Side-chain edits in a minibinder against a bacterial COQ10 START domain protein

An arginine, long and positively charged, sits between a phenylalanine and an asparagine where one strand of the target gives way to a loop. The target is a bacterial coenzyme Q-binding protein COQ10 START domain-containing protein, and the binder is a helical minibinder of 87 residues. All structures and binding effects described here are computed predictions, and none has been measured.

Target sequence: MRRVEIHAVIPSTSANHVFDTLSDFRHYAALVDTVVSVEMHRETGKEAESSWVVKFRNGLLKWTERDWFKREELKLEFEQIDGDFEEFTGAWHIEQQDSDVKVALIVDFDFGVPSLESIVNPVAARVLTDVTQQILIGLFSKDVQFNEAPLGAEVELSA

Starting binder sequence: SKLEERFDERRRAYRKAWRKYFDSEAGKARAAEYAAVLRRYEELGASPEEYNAALEAVIDAINGLRGLYEPIAEHERELELLREEAQ

Here is the predicted structure of the unmutated complex.
């Protein structure tokens, strides 16, 4: 089991706008080359099932998940129901901070191959982090700030 | 399609056999060897490009070893035969 956390600050927006924008997965494939396709199957205002195809090294990861859109909590939860993971669960957490919005994506995954974890998990964590950052930049622009440092530290980005 | 469903079934079977191998003592020892190779690249200060190339080679070796690859290759051969028969 591997946990990945991605934290970001989206300036000059509202938590409800961020929630609405993140909840519409249909645009993600156009924003990030790594996301090959996304299909939403049973979409309501509170739930959906979505099917994902994502590039992973020289192959693909494919899965179907259930998604819960919890507007009152400003939370988007998901869990794999069938696919390439042994375990895949996570949530987007959204919080208004003055004029800005803090976003955290927390994901737990397991490929079910403990002996290969030291090889595969760091690669998967990097791919997930890169994809998530690219999605946020595509949805909310280059003004998104990724917090990699303790409170009060400046963030330095290298290409 | 029915071809995609057959590919998915073979993909699941390959994944299951692959997991079983890497849960064995021999598979664990091989995994440790692969991890040691990658650690050596890091210790020598490999560039991201060099490290990624080594990682891809390790992943390809994992996929191509232990006869686990054969179920996928057989599945691909079956699909070619089905395509020829559809002519």

Each round applies one or more edits to the working design, meaning the highest-ranked binder up to that point, and compares the variant with it. Edited residues always belong to the binder. The starting design has no reliably modelled position on the target, so its contacts cannot be assigned.

Round 1 makes three edits in helix 1: isoleucine in place of Arg11, lysine in place of Arg15 and asparagine in place of Arg19. Together they likely make a looser binder than the working design, according to the prediction. The variant cannot be placed reliably either. It has two fewer positive charges, which may matter, but the effect cannot be traced to any one edit.

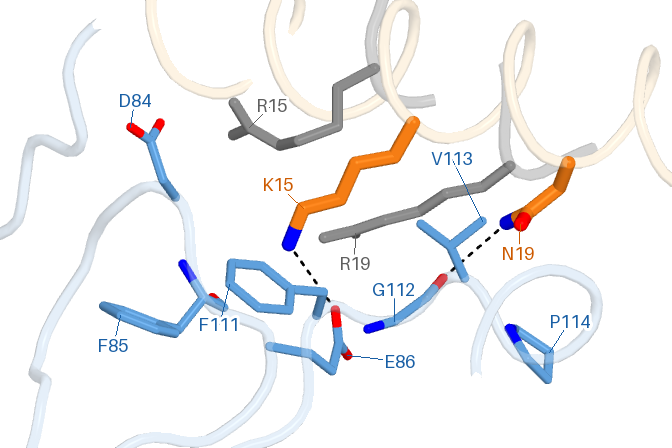
Asparagine in place of Arg19 and lysine in place of Arg15, with old side chains gray, new ones orange, and target residues, including Asp84, Glu86 and Val113, blue. Only one of the repeated predictions is pictured each time, with dashes for its possible hydrogen bonds; a bond that most other predictions lack is treated as absent in the text.

Round 2 puts glutamine in place of Arg19, with no other change to helix 1. Taken on its own, this edit appears to disfavor modelled binding, and the placement remains uncertain. Glutamine is polar but shorter and uncharged, so the charge or reach of arginine may be useful here.

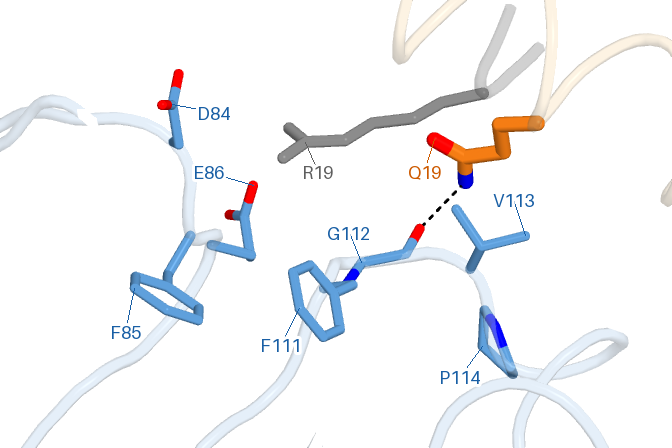
Glutamine in place of Arg19, with target residues Asp84 to Glu86 and Phe111 to Pro114.

Round 3 puts phenylalanine in place of Ala35 in helix 2, exchanging a methyl group for an aromatic side chain. The predicted result is a setback. The ring may be too bulky for this position, although there is no dependable structure in which to check.

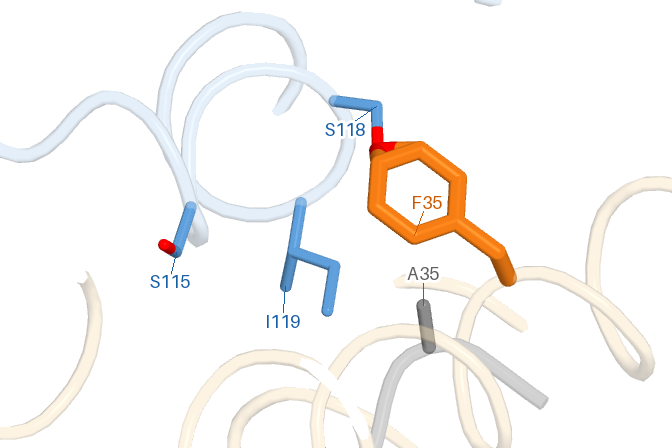
Phenylalanine in place of Ala35, with target residues Ser115, Ser118 and Ile119.

Round 4 puts proline in place of Asn52 in helix 3. For this variant, binding is expected to be weaker than that of the working design. No contacts can be assigned to explain it. Proline restricts the backbone and lacks an amide hydrogen, so it may disturb the helix.

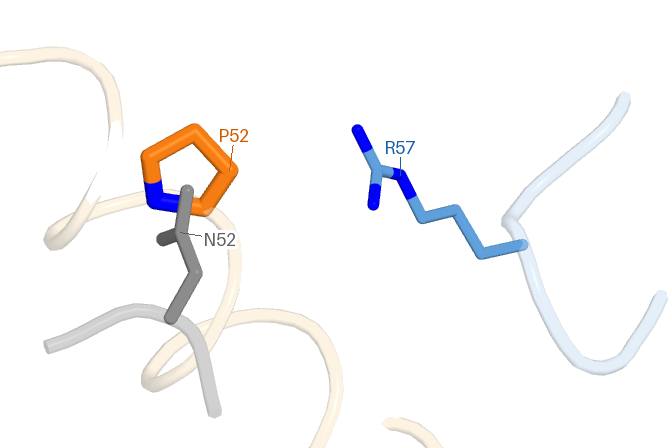
Proline in place of Asn52, with target residue Arg57.

Round 5 puts phenylalanine in place of Tyr34 in helix 2, keeping the ring and removing its hydroxyl. With this edit, the binder roughly matches the working design in the prediction and still has no settled placement. The hydroxyl seems to matter little in this background. The starting sequence remains the working design.

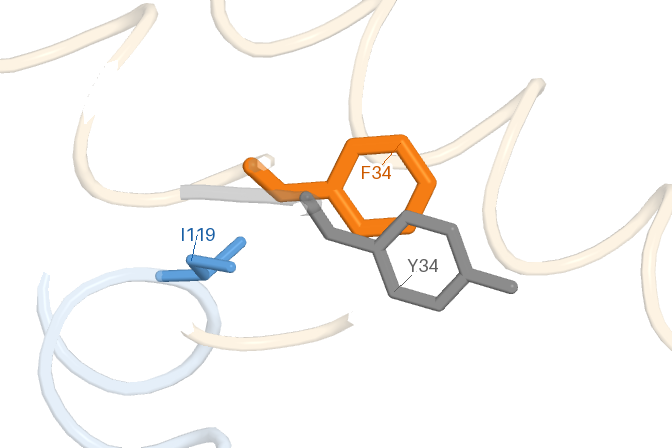
Phenylalanine in place of Tyr34, with target residue Ile119.

Round 6 puts leucine in place of Ile59, a helix 3 residue with no assignable contacts. The variant's predicted binding far outperforms that of the working design, and the edit is carried forward. The binder now takes a well-defined position, with Leu59 resting against the target's loop residue Arg57 and helix residue Val123. Leucine and isoleucine are the same size, but leucine branches one carbon farther from the backbone and is more at home in a helix. The gain therefore probably comes from shape, helix stability or both.

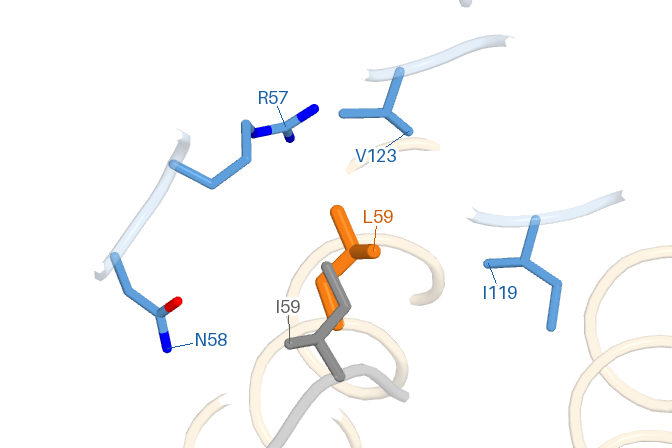
Leucine in place of Ile59, with target residues Arg57, Asn58, Ile119 and Val123.

Round 7 puts threonine in place of Lys28, a helix 2 residue that only grazes the target's Ser115. The edit is predicted to make a looser binder than the working design. Thr28 packs against Ser115, and the binder's Arg15 moves its hydrogen bond from the backbone of target Gly83 to that of Asp84. The binder's Trp18 also loses its packing with target Val113, and its Asp60 loses a hydrogen bond to target Asn58. The closer local contact apparently does not make up for these losses or for the missing charge.

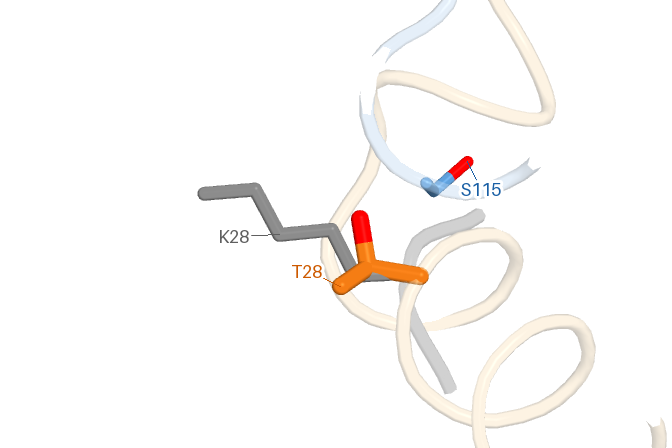
Threonine in place of Lys28, with target residue Ser115.

Round 8 puts glutamate in place of Lys28, reversing the charge beside the target's Ser115. By itself, this edit appears to disfavor predicted binding strongly. Glu28 brushes Ser115 as lightly as lysine does, so the contacts do not explain the result. Since removing the positive charge costs something and reversing it costs more, a longer-range electrostatic effect is plausible, either within the binder or with the acidic target.

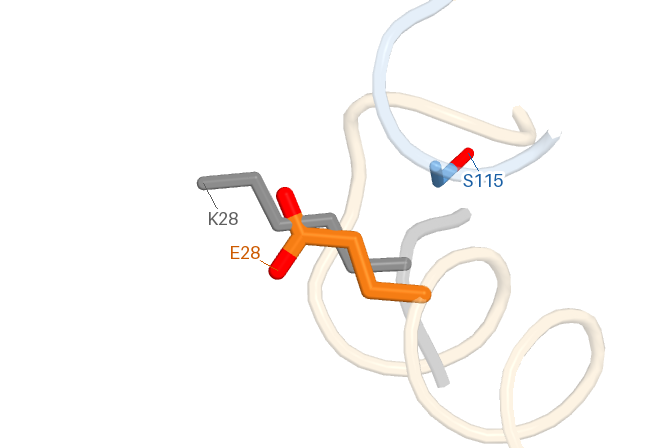
Glutamate in place of Lys28, with target residue Ser115.

Round 9 puts isoleucine in place of Tyr34, which makes only marginal contact with the target's Ile119. The computed outcome is a large setback, and the binder no longer has a reliable position. Phenylalanine is neutral here in round 5, albeit in a poorly placed background, so the aromatic ring may support the binder's own fold in a way that a smaller, branched side chain cannot.

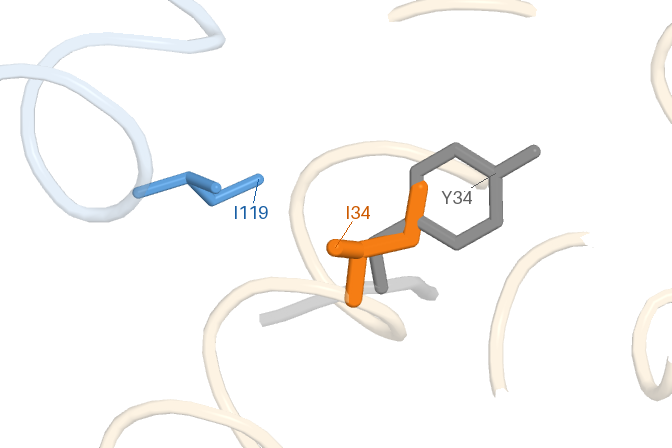
Isoleucine in place of Tyr34, with target residue Ile119.

Round 10 puts valine in place of Phe22 in helix 1. The phenylalanine lies against the target's Val113 and Leu116, and its backbone forms a hydrogen bond with Ser115. Binding is expected to be much weaker than the working design's. The variant cannot be positioned with confidence. Valine is also hydrophobic, but it is probably too short to cover the patch where the target's loop meets its helix.

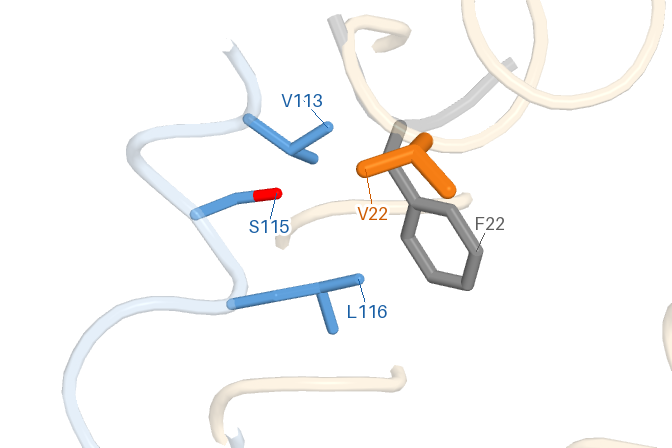
Valine in place of Phe22, with the variant superimposed on the earlier design's pose and target residues Val113, Ser115 and Leu116 drawn.

Round 11 combines tyrosine in place of Ala35, alanine in place of Leu38 and lysine in place of Glu56. Ala35 and Leu38, in helix 2, both contact the target's Ile119, while Glu56, in helix 3, forms a salt bridge with its Arg57. With these edits, the binder is predicted to underperform the working design by a wide margin, and its placement becomes uncertain. Tyrosine could crowd Ile119, alanine could leave a gap beside it, and lysine could repel Arg57. The round does not separate these possibilities.

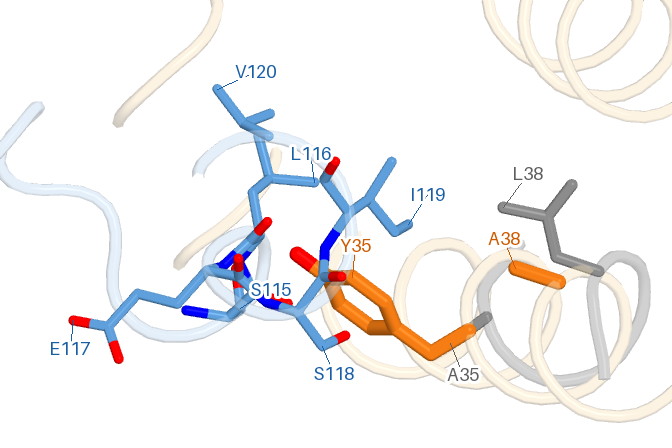
Tyrosine in place of Ala35 and alanine in place of Leu38, with the variant superimposed on the earlier design's pose beside target residues Ser115 to Val120.

Round 12 puts tryptophan in place of Arg19. In the working design, this arginine hydrogen-bonds to the target backbone at Asp84 and Phe111, forms a salt bridge with Glu86 and leans on Val113. The variant's modelled binding falls far below that of the working design. Trp19 keeps only the Val113 contact, and the binder shifts. Its Asp60 gains a salt bridge with target Arg57, but its Arg11 and Arg15 lose their hydrogen bonds to the target backbone at Leu60 and Gly83, and its Trp18 comes away from Val113. Arginine probably suits this site because it combines positive charge with several hydrogen-bond donors, a combination that tryptophan, glutamine and asparagine all lack.

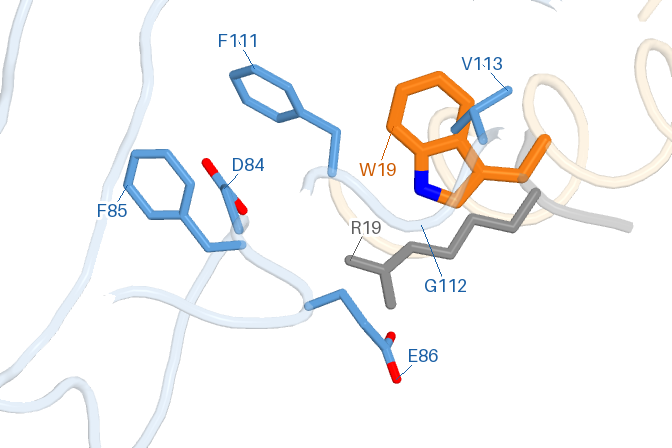
Tryptophan in place of Arg19, with target residues Asp84 to Glu86 and Phe111 to Val113.

Round 13 puts valine in place of Ala31, which sits in helix 2 against the target's Ser115. The prediction is a much looser binder than the working design, with no dependable placement. The two chains probably approach too closely here to admit extra methyl groups, and valine's lower preference for helices may add to the cost.

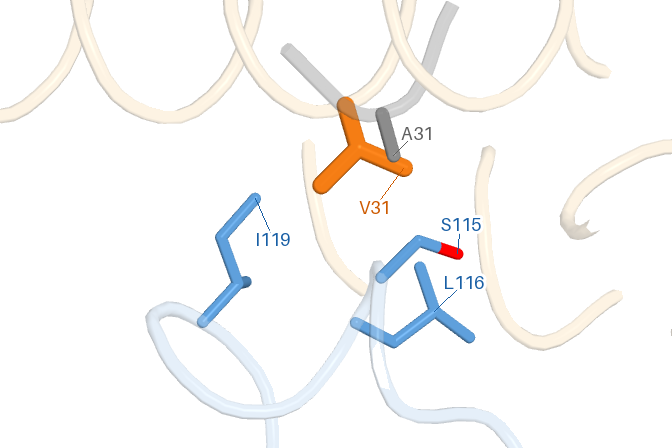
Valine in place of Ala31, with target residues Ser115, Leu116 and Ile119.

Round 14 combines arginine in place of Asp8 in helix 1, leucine in place of Val37 in helix 2 and aspartate in place of Glu56 in helix 3. Of the old residues, only Glu56 has a consistent target contact, its salt bridge with Arg57. Taken together, the edits appear to favor predicted binding, and all three are carried forward. Asp56 keeps the salt bridge, while Arg8 and Leu37 make no lasting contact with the target. The binder's Arg15 gains a salt bridge with target Asp82 and packing with Gly83, and its Ala31 now also meets target Leu116. The shorter acid, the added positive charge or a steadier helix 2 could each contribute, and none can be credited alone.

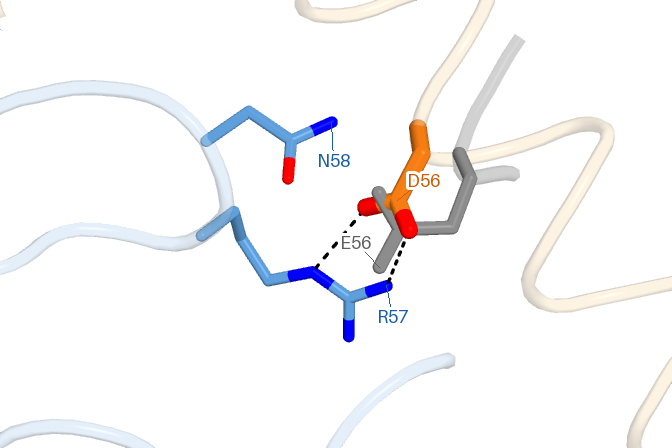
Aspartate in place of Glu56, with target residues Arg57 and Asn58.

Round 15 puts threonine in place of Glu70, which lies in the loop before helix 4 and has no persistent contact with the target. The computed outcome is a large improvement, and the edit joins the working design. Thr70 forms a backbone-to-backbone hydrogen bond with the target's strand residue Leu60 and packs against Lys62, while the binder's Asp56 gains contact with target Asn58. The binder's Arg11 gives up its hydrogen bond to Leu60 and its packing with Lys62, which also separates two positive charges. Threonine favors an extended backbone, so it may help the loop lie along the target strand.

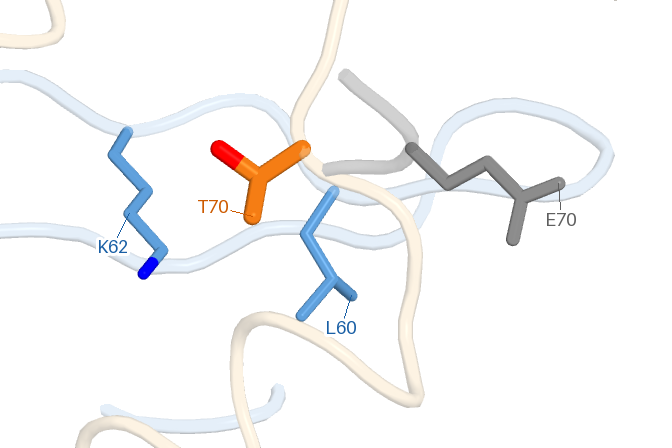
Threonine in place of Glu70, with the old binder superimposed on the new pose and target residues Leu60 and Lys62 drawn.

Round 16 puts arginine in place of Pro71, a residue of the same loop that lightly touches the target's Asn58. Binding is expected to be far weaker than that of the working design. Arg71 finds no steady partner, the binder's Leu68 loses its packing with target Phe56 and Phe111, and its Tyr69 also leaves Phe56. Proline's rigid ring probably holds the loop in a shape that presents these neighbors to the target.

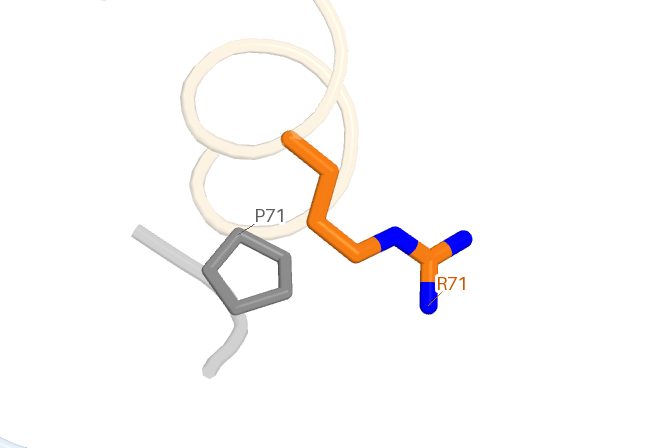
Arginine in place of Pro71, with the old binder superimposed on the new pose and no target residue near enough to draw.

The best design overall is the one from round 15. It carries arginine in place of Asp8, leucine in place of Val37, aspartate in place of Glu56, leucine in place of Ile59 and threonine in place of Glu70. It ranks far above the start in predicted binding, and its interface is modelled with confidence.

Final binder sequence: SKLEERFRERRRAYRKAWRKYFDSEAGKARAAEYAALLRRYEELGASPEEYNAALDAVLDAINGLRGLYTPIAEHERELELLREEAQ

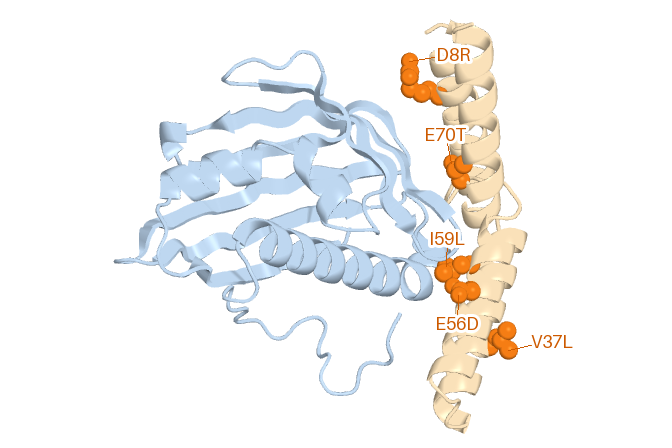
The whole final complex, with the target pale blue, the binder pale orange and the side chains that differ from the start shown as orange spheres.

Against this target, the predictions favor a positively charged helix 1 facing the acidic patch of Asp82, Asp84 and Glu86. The binder's Arg11, Arg12, Arg15 and Arg19 all form salt bridges there, with the most direct evidence supporting arginine at position 19. They also favor a closely fitted hydrophobic surface: the binder's aromatic Trp18 and Phe22 over target Val113 and Leu116, small alanines at 31 and 35 against the target helix, and aliphatic side chains at 38, 55, 58 and 62 around target Ile119 and Val123.

The target's Arg57 is best met in these models by leucine at binder position 59 and an acid at 56, with the binder's Asp60 hydrogen-bonded to the adjacent Asn58. Along the target's Phe56 to Lys62, the favored binder loop has large hydrophobic residues at 68 and 69, threonine at 70 and proline at 71, followed by Ile72, His75 and Glu78 in helix 4. The predictions argue against added bulk at 31 or 35, a short side chain at 22, loss of positive charge at 19 or 28, and proline at 52. They also favor keeping Lys28, Pro71 and an aromatic ring at 34, which shows that a residue with little target contact is not necessarily free to change.